# Variants of a minibinder against a PepSY domain-containing protein

The target is a PepSY domain-containing protein from Aliiroseovarius.

Target sequence: MRSTTFCCVTFLTAAPAYAEGRKFECTSVEDGSVIKLWQDAEGRHGHLDTPILSKDAQVLHGLHDKNDDLAAETFLVVDDDTVLTFTIDFKKLTYDMNAKGVINDIDHGTCVELTG

Starting binder sequence: SKVLVAALYIDENGNVVVKEVEYSKDIDLQELYKGANPYTTEEEVERVKKEAEKIVKEYESKGYDVDPMYQIEEDDDGYYGVVITLLLILPKSQ

A model of the two together, with the target as the first chain:
Amino acid sequence: MRSTTFCCVTFLTAAPAYAEGRKFECTSVEDGSVIKLWQDAEGRHGHLDTPILSKDAQVLHGLHDKNDDLAAETFLVVDDDTVLTFTIDFKKLTYDMNAKGVINDIDHGTCVELTG
Amino acid sequence: SKVLVAALYIDENGNVVVKEVEYSKDIDLQELYKGANPYTTEEEVERVKKEAEKIVKEYESKGYDVDPMYQIEEDDDGYYGVVITLLLILPKSQ
């Protein structure tokens, strides 16, 4: 629900407690392709859009740093024709992608987190 | 395709842990890393890497395609976190 304060209230409106999950826009250093990713508020399910595919993903939080902050996460797509990992490093703001199946490719680039 | 997920990390006692599960959309993959020690030594990181290499070779010899994901951090204090995830992919035979 983010709603609400869309018209009336405003100048302090944020709906931050109801913000959707995190969103990222990443750019390939190899060809400039834009990859869009977002995840639910709990950070467990997400979606990955590239120029050539659009897939639901599970989000895997593996490594945390010494302050217990998430240092990286992986969007993982596994279906009948695709096994794809897209790992974002939050300290470097970079990604690495590996795809196998109908598409076989590796890729890397930079990311920004989009604010809602 | 059949996909297994193997998680490797160092536990609170300094031991290498390997957990393998068959992937499905219903599995809570975050539970694989419960217990991972965020403070490891360089020697512990090398032990996890060596264990991962053994598993990679074992599964490749069985016809699996293996995609490793390495998450290894060194900070200014010299401590390391290490989590290695292996996707163990058995291609369809046709």
């Amino acid at each position: 629900m983010r709603s609400t304060t869309f018209c009336c209230v405003t100048f302090l409106t944020a709906a931050p407690a109801y913000a959707e999950g995190r969103k990222f826009e990443c750019t390939s250093v190899e060809d400039g392709s834009v990859i869009k990713l977002w995840q639910d508020a709990e950070g467990r399910h997400g979606h990955l859009d590239t120029p050539i595919l659009s897939k639901d993903a599970q989000v895997l939080h593996g490594l945390h740093d010494k302050n217990d902050d998430l240092a990286a996460e992986t969007f993982l797509v596994v279906d009948d024709d695709t096994v794809l990992t897209f790992t974002i490093d939050f300290k470097k703001l970079t990604y690495d992608m590996n795809a196998k199946g109908v598409i076989n490719d590796i890729d890397h680039g930079t990311c920004v987190e989009l604010t809602g | 395709s059949k996909v297994l997920v193997a998680a490797l990390y160092i536990d609170e006692n300094g031991n290498v842990v390997v957990k393998e599960v068959e992937y499905s959309k219903d599995i809570d993959l975050q539970e694989l890393y419960k217990g991972a020690n965020p403070y490891t030594t360089e020697e512990e990181v090398e032990r996890v890497k060596k264990e991962a290499e053994k598993i990679v070779k074992e599964y490749e010899s069985k016809g699996y395609d293996v995609d490793p994901m390495y998450q290894i951090e060194e900070d200014d204090d010299g401590y390391y976190g290490v989590v290695i995830t292996l996707l163990l992919i058995l291609p369809k035979s046709q």

All structures and binding changes described here are computational predictions, not experimental observations.

## Trial 1: Gln71Lys

Gln71Lys leaves predicted affinity about the same, so the starting design remains the template. In the binder's third strand, Gln71 rests against target Leu63 and hydrogen-bonds to its backbone. Lysine finds no steady partner, but new contacts elsewhere, including a backbone hydrogen bond from binder Met69 to target Thr87, may compensate.

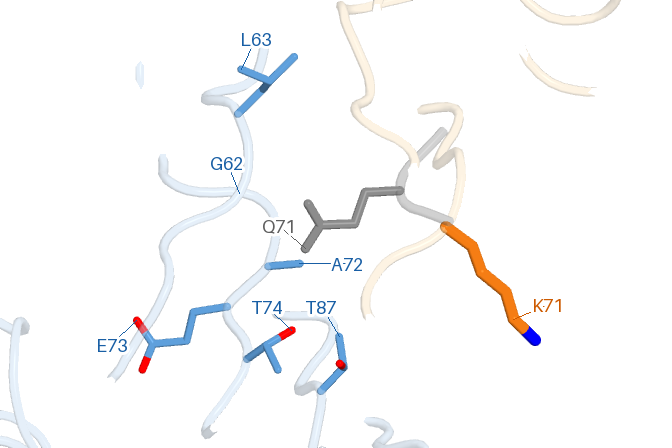
Gln71Lys, with the old side chain in gray, the new one in orange and target residues, including Gly62, Leu63 and Thr87, in blue. The close-ups each come from a single predicted structure, whose polar contacts are dashed; the text goes by what most predictions agree on, which may be fewer bonds.

## Trial 2: Val83Gln

Val83Gln is predicted to strengthen binding greatly and is carried forward. In the binder's fourth strand, valine lies against target Gly62 and Leu63. Glutamine keeps the Leu63 contact and hydrogen-bonds to the backbone of target His61, suggesting that its longer, polar side chain satisfies an exposed backbone group. Meanwhile, binder Asp67 trades its salt bridge with target Lys100 for hydrogen bonds to Thr85 and Asn98.

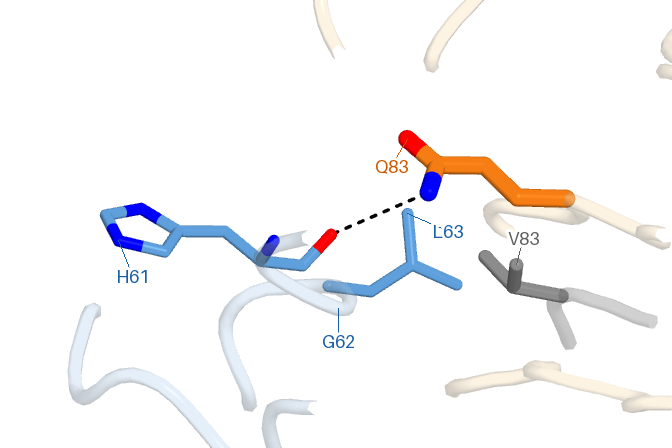
Val83Gln beside target His61, Gly62 and Leu63.

## Trial 3: Gln30Asn + Leu87Phe

Predicted affinity increases with Gln30Asn + Leu87Phe, and both enter the template. In the first helix, Gln30 hydrogen-bonds to the backbone of target His61, whereas the shorter asparagine bonds to both the Val59 and His61 backbones. In the fourth strand, Leu87 touches only target Leu76, while phenylalanine also covers target Val83 and Thr85. Better backbone pairing, broader packing or both could account for the gain.

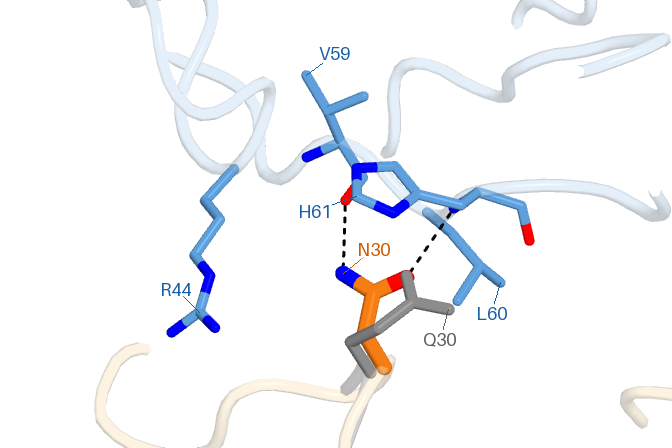
Gln30Asn with target Arg44, Val59, Leu60 and His61.

## Trial 4: Ile89Asn

Ile89Asn is predicted to weaken binding and is not kept. The fourth-strand isoleucine sits against target Val83 and Lys100. Asparagine exchanges those contacts for a hydrogen bond to the backbone of target Asp81, which apparently does not repay the lost nonpolar packing.

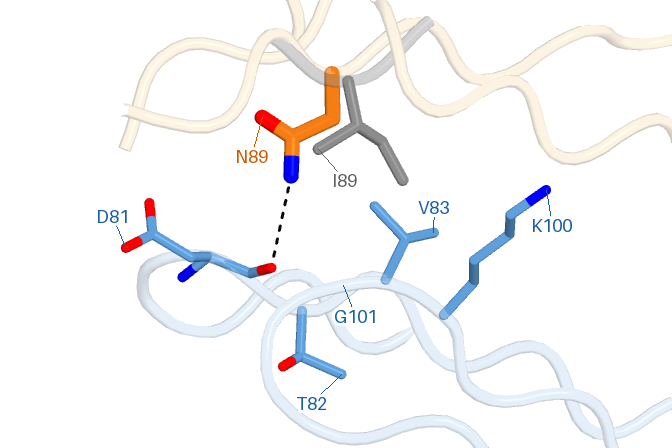
Ile89Asn near target Asp81, Val83 and Lys100.

## Trial 5: Tyr23Met + Asp28Glu

With the loop changes Tyr23Met + Asp28Glu, predicted affinity decreases, and the template stands. Methionine retains tyrosine's contact with target Val78 and adds Leu76. Aspartate forms a salt bridge with target Arg44, which the longer glutamate only grazes. That loss is a plausible cause, although neither change is tested alone.

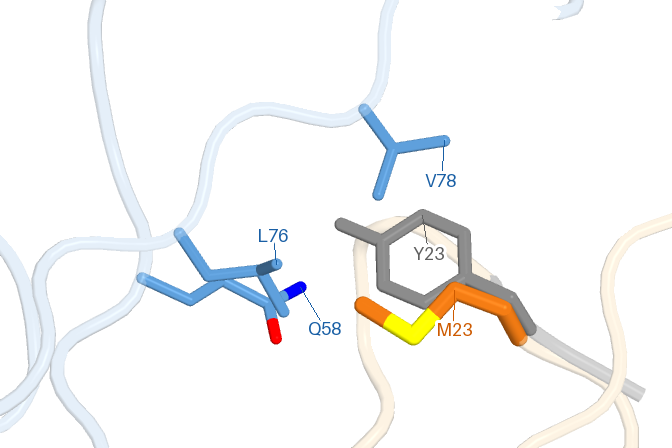
Tyr23Met with target Gln58, Leu76 and Val78.

## Trial 6: Asp28Asn

Asp28Asn has little effect on predicted affinity, and the template keeps aspartate. The neutral amide gives up the salt bridge but still lies against target Arg44. A side chain of the same size thus seems sufficient here, even without the charge.

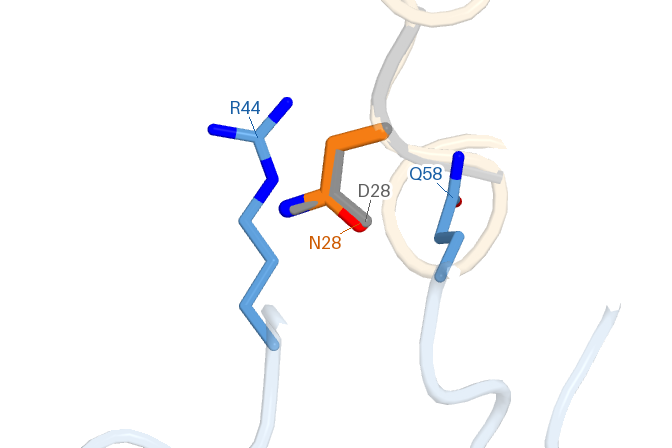
Asp28Asn beside target Arg44 and Gln58.

## Trial 7: Asp67Glu

Predicted binding holds steady with Asp67Glu, which is not adopted. In the third strand, Asp67 hydrogen-bonds to target Asn98 and touches Lys100. Glutamate touches both and bonds to target Thr85 instead, apparently an even exchange within this polar patch.

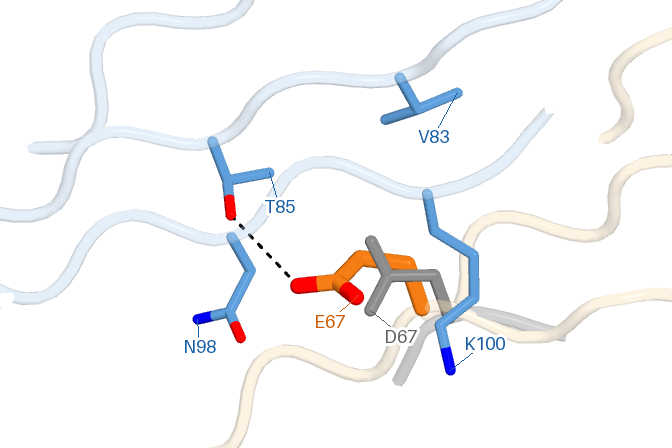
Asp67Glu with target Val83, Thr85, Asn98 and Lys100.

## Trial 8: Met69Val + Glu73Leu

Met69Val + Glu73Leu is predicted to boost binding, giving a new template. Both lie in the third strand. Valine keeps methionine's contact with target Thr85 but loses Thr74. Where glutamate touches only target Leu63, leucine also reaches Asp65 and Ala71. A nonpolar side chain plausibly suits Leu63 and Ala71 and avoids placing a negative charge near Asp65, but the credit cannot be divided between the two changes.

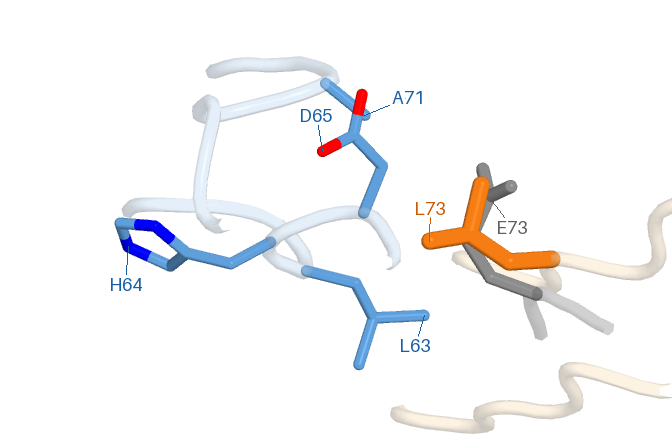
Glu73Leu among target Leu63, His64, Asp65 and Ala71.

## Trial 9: Asp67Thr

Asp67Thr is predicted to diminish binding and is dropped. In this template, Asp67 contacts target Val83 and Lys100 and hydrogen-bonds to Thr85 and Asn98. Threonine merely touches Asn98. Its branched side chain, with a hydroxyl close to the backbone, probably lacks the reach for those bonds.

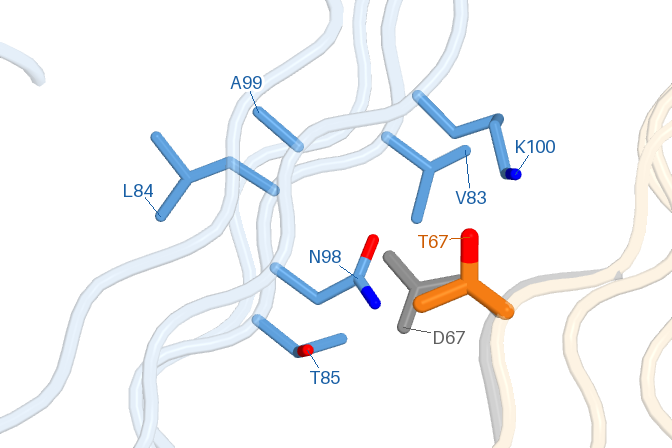
Asp67Thr facing target Val83, Thr85, Asn98 and Lys100.

## Trial 10: Lys25Leu + Gln83Leu

Predicted affinity decreases with Lys25Leu + Gln83Leu, so neither is retained. Loop position 25 hardly meets the target with either side chain. Leu83 keeps glutamine's contact with target Leu63 and adds Gly62. Because Gln83 no longer shows its hydrogen bond to target His61 in this template, the direct contacts do not explain the decline.

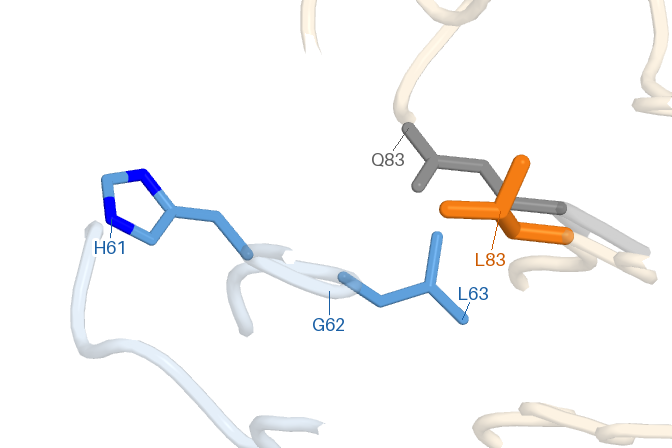
Gln83Leu beside target His61, Gly62 and Leu63.

## Trial 11: Asp77Leu + Ile89Arg

Asp77Leu + Ile89Arg is predicted to weaken binding sharply, and the template is unchanged. Leucine removes the salt bridge from loop residue Asp77 to target Lys66 and makes no lasting contact. Arginine only brushes target Val83 and Lys100, where isoleucine fits closely, and may be repelled by the lysine. Either disruption could contribute.

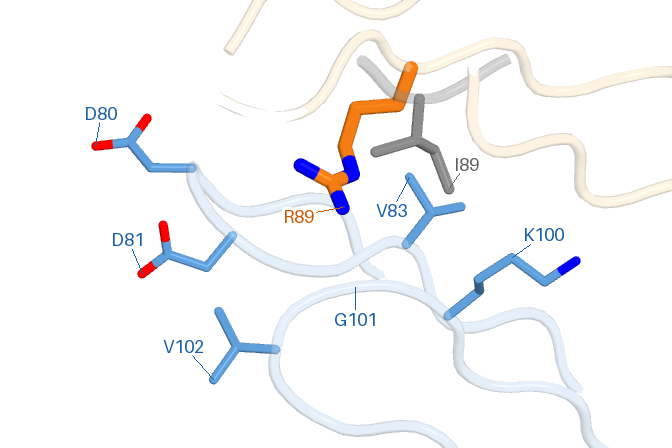
Ile89Arg near target Asp80, Asp81, Val83 and Lys100.

## Trial 12: Asp28Ala + Glu31His

A large decrease in predicted affinity follows Asp28Ala + Glu31His, and the pair is discarded. Asp28 forms a salt bridge with target Arg44, and Glu31, in the first helix, lightly touches that arginine. Neither replacement holds a target contact. Since asparagine is tolerated at position 28, the cost may come from leaving Arg44 without either partner, rather than from losing the salt bridge alone.

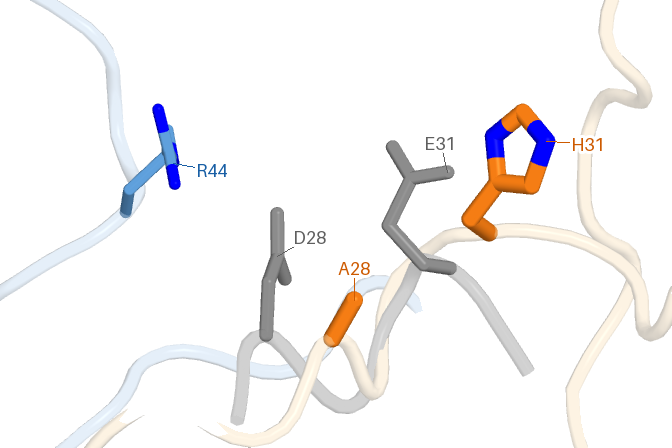
Asp28Ala + Glu31His with target Arg44.

## Trial 13: Gln71Leu + Phe87Leu

Gln71Leu + Phe87Leu is predicted to diminish binding and is set aside. Leu71 keeps glutamine's contacts with target Gly62 and Leu63 and adds Ala72. Leu87 meets target Leu76, Val83 and Thr85, just as phenylalanine does. These contacts offer no clear explanation, though leucine may fill the patch less fully, and binder Asp67 loses its packing against target Val83 and Thr85.

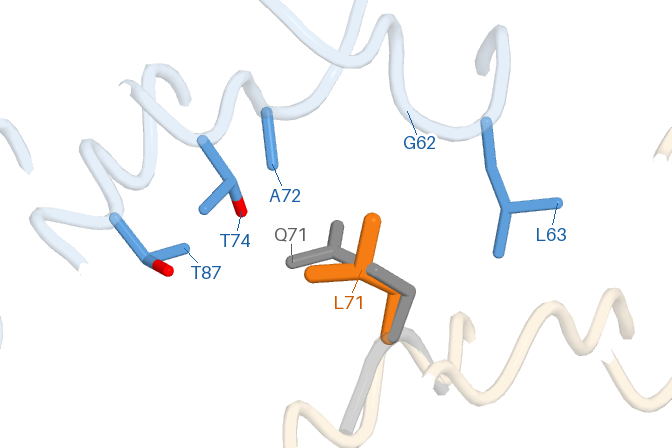
Gln71Leu near target Gly62, Leu63 and Ala72.

## Trial 14: Asn30Thr + Gln83Leu

With Asn30Thr + Gln83Leu, predicted affinity decreases, leaving the template in place. Asn30 hydrogen-bonds to the backbones of target Val59 and His61 and rests on Leu60, whereas threonine scarcely reaches His61. Leu83 again touches target Gly62 and Leu63. The missing hydrogen bonds are a likely cost, though their effect is not isolated.

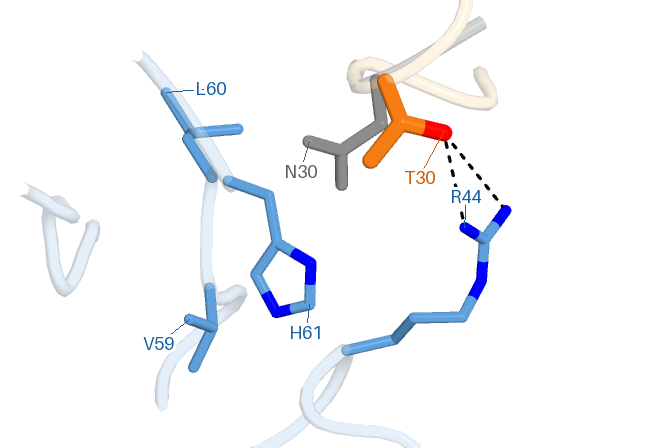
Asn30Thr with target Arg44, Val59, Leu60 and His61.

## Trial 15: Tyr23Asn

Tyr23Asn is predicted to leave binding much as it is and is not carried forward. Asparagine preserves the hydrogen bond to target Gln58 but loses the ring's packing against Gln58 and Val78. The ring appears dispensable, perhaps because the backbone of binder Ser24 gains a bond to target Gln58.

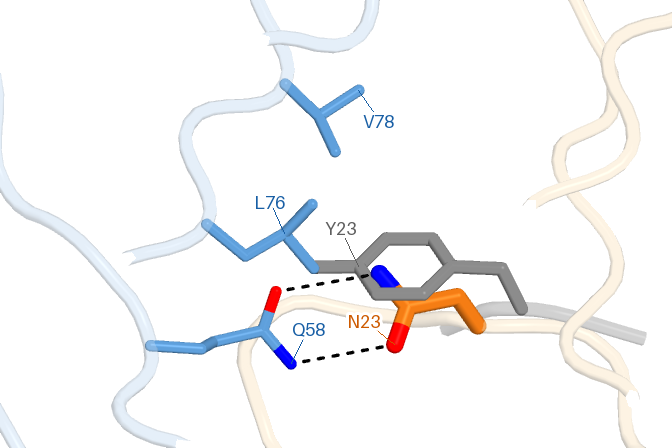
Tyr23Asn with target Gln58, Leu76 and Val78.

## Trial 16: Asp67Asn + Gln83Leu

Predicted affinity is essentially unchanged by Asp67Asn + Gln83Leu, and the template stays. Asn67 keeps aspartate's hydrogen bonds to target Thr85 and Asn98 and, being a donor as well as an acceptor, adds bonds to the backbones of target Val83 and Asn98. Leu83 contacts target Gly62 and Leu63 as before. The added bonds may offset a penalty from Leu83, or both changes may be nearly neutral.

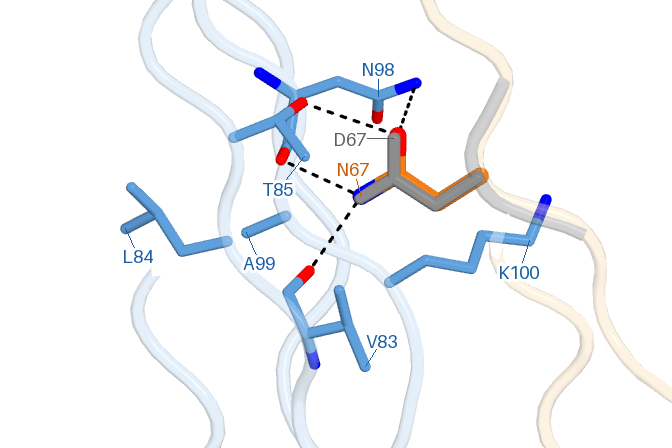
Asp67Asn facing target Val83, Thr85, Asn98 and Lys100.

## Gln30Asn + Met69Val + Glu73Leu + Val83Gln + Leu87Phe

The best design overall is the template from trial 8, which is predicted to bind far more strongly than the starting design. Its interface is modelled with confidence.

Final binder sequence: SKVLVAALYIDENGNVVVKEVEYSKDIDLNELYKGANPYTTEEEVERVKKEAEKIVKEYESKGYDVDPVYQILEDDDGYYGVQITLFLILPKSQ

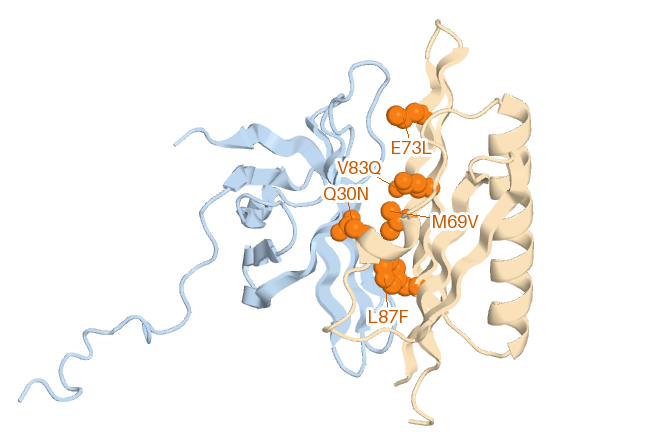
The final complex, with the target in pale blue, the binder in pale orange and side chains that differ from the start as orange spheres.

The predictions favor amides along the target's Val59–Leu63 stretch: binder Asn30 for backbone hydrogen bonds, and Gln83, the only change that gives a predicted gain when tested alone. They favor nonpolar side chains on the neighboring patches, with binder Phe87 and Ile89 around target Val83, and binder Leu73 against target Leu63 and Ala71. Support for Asn30, Phe87, Leu73 and the accompanying Val69 comes only from paired changes.

Binder position 67 is best served by a side chain that can hydrogen-bond to target Thr85 or Asn98, and position 28 by aspartate or asparagine against target Arg44. Binder Asp77, paired with target Lys66, is probably worth retaining, while positions 23 and 71 tolerate some substitution. The predictions argue against asparagine or arginine at binder position 89, threonine at 67 and possibly 30, and removing both acidic side chains near target Arg44.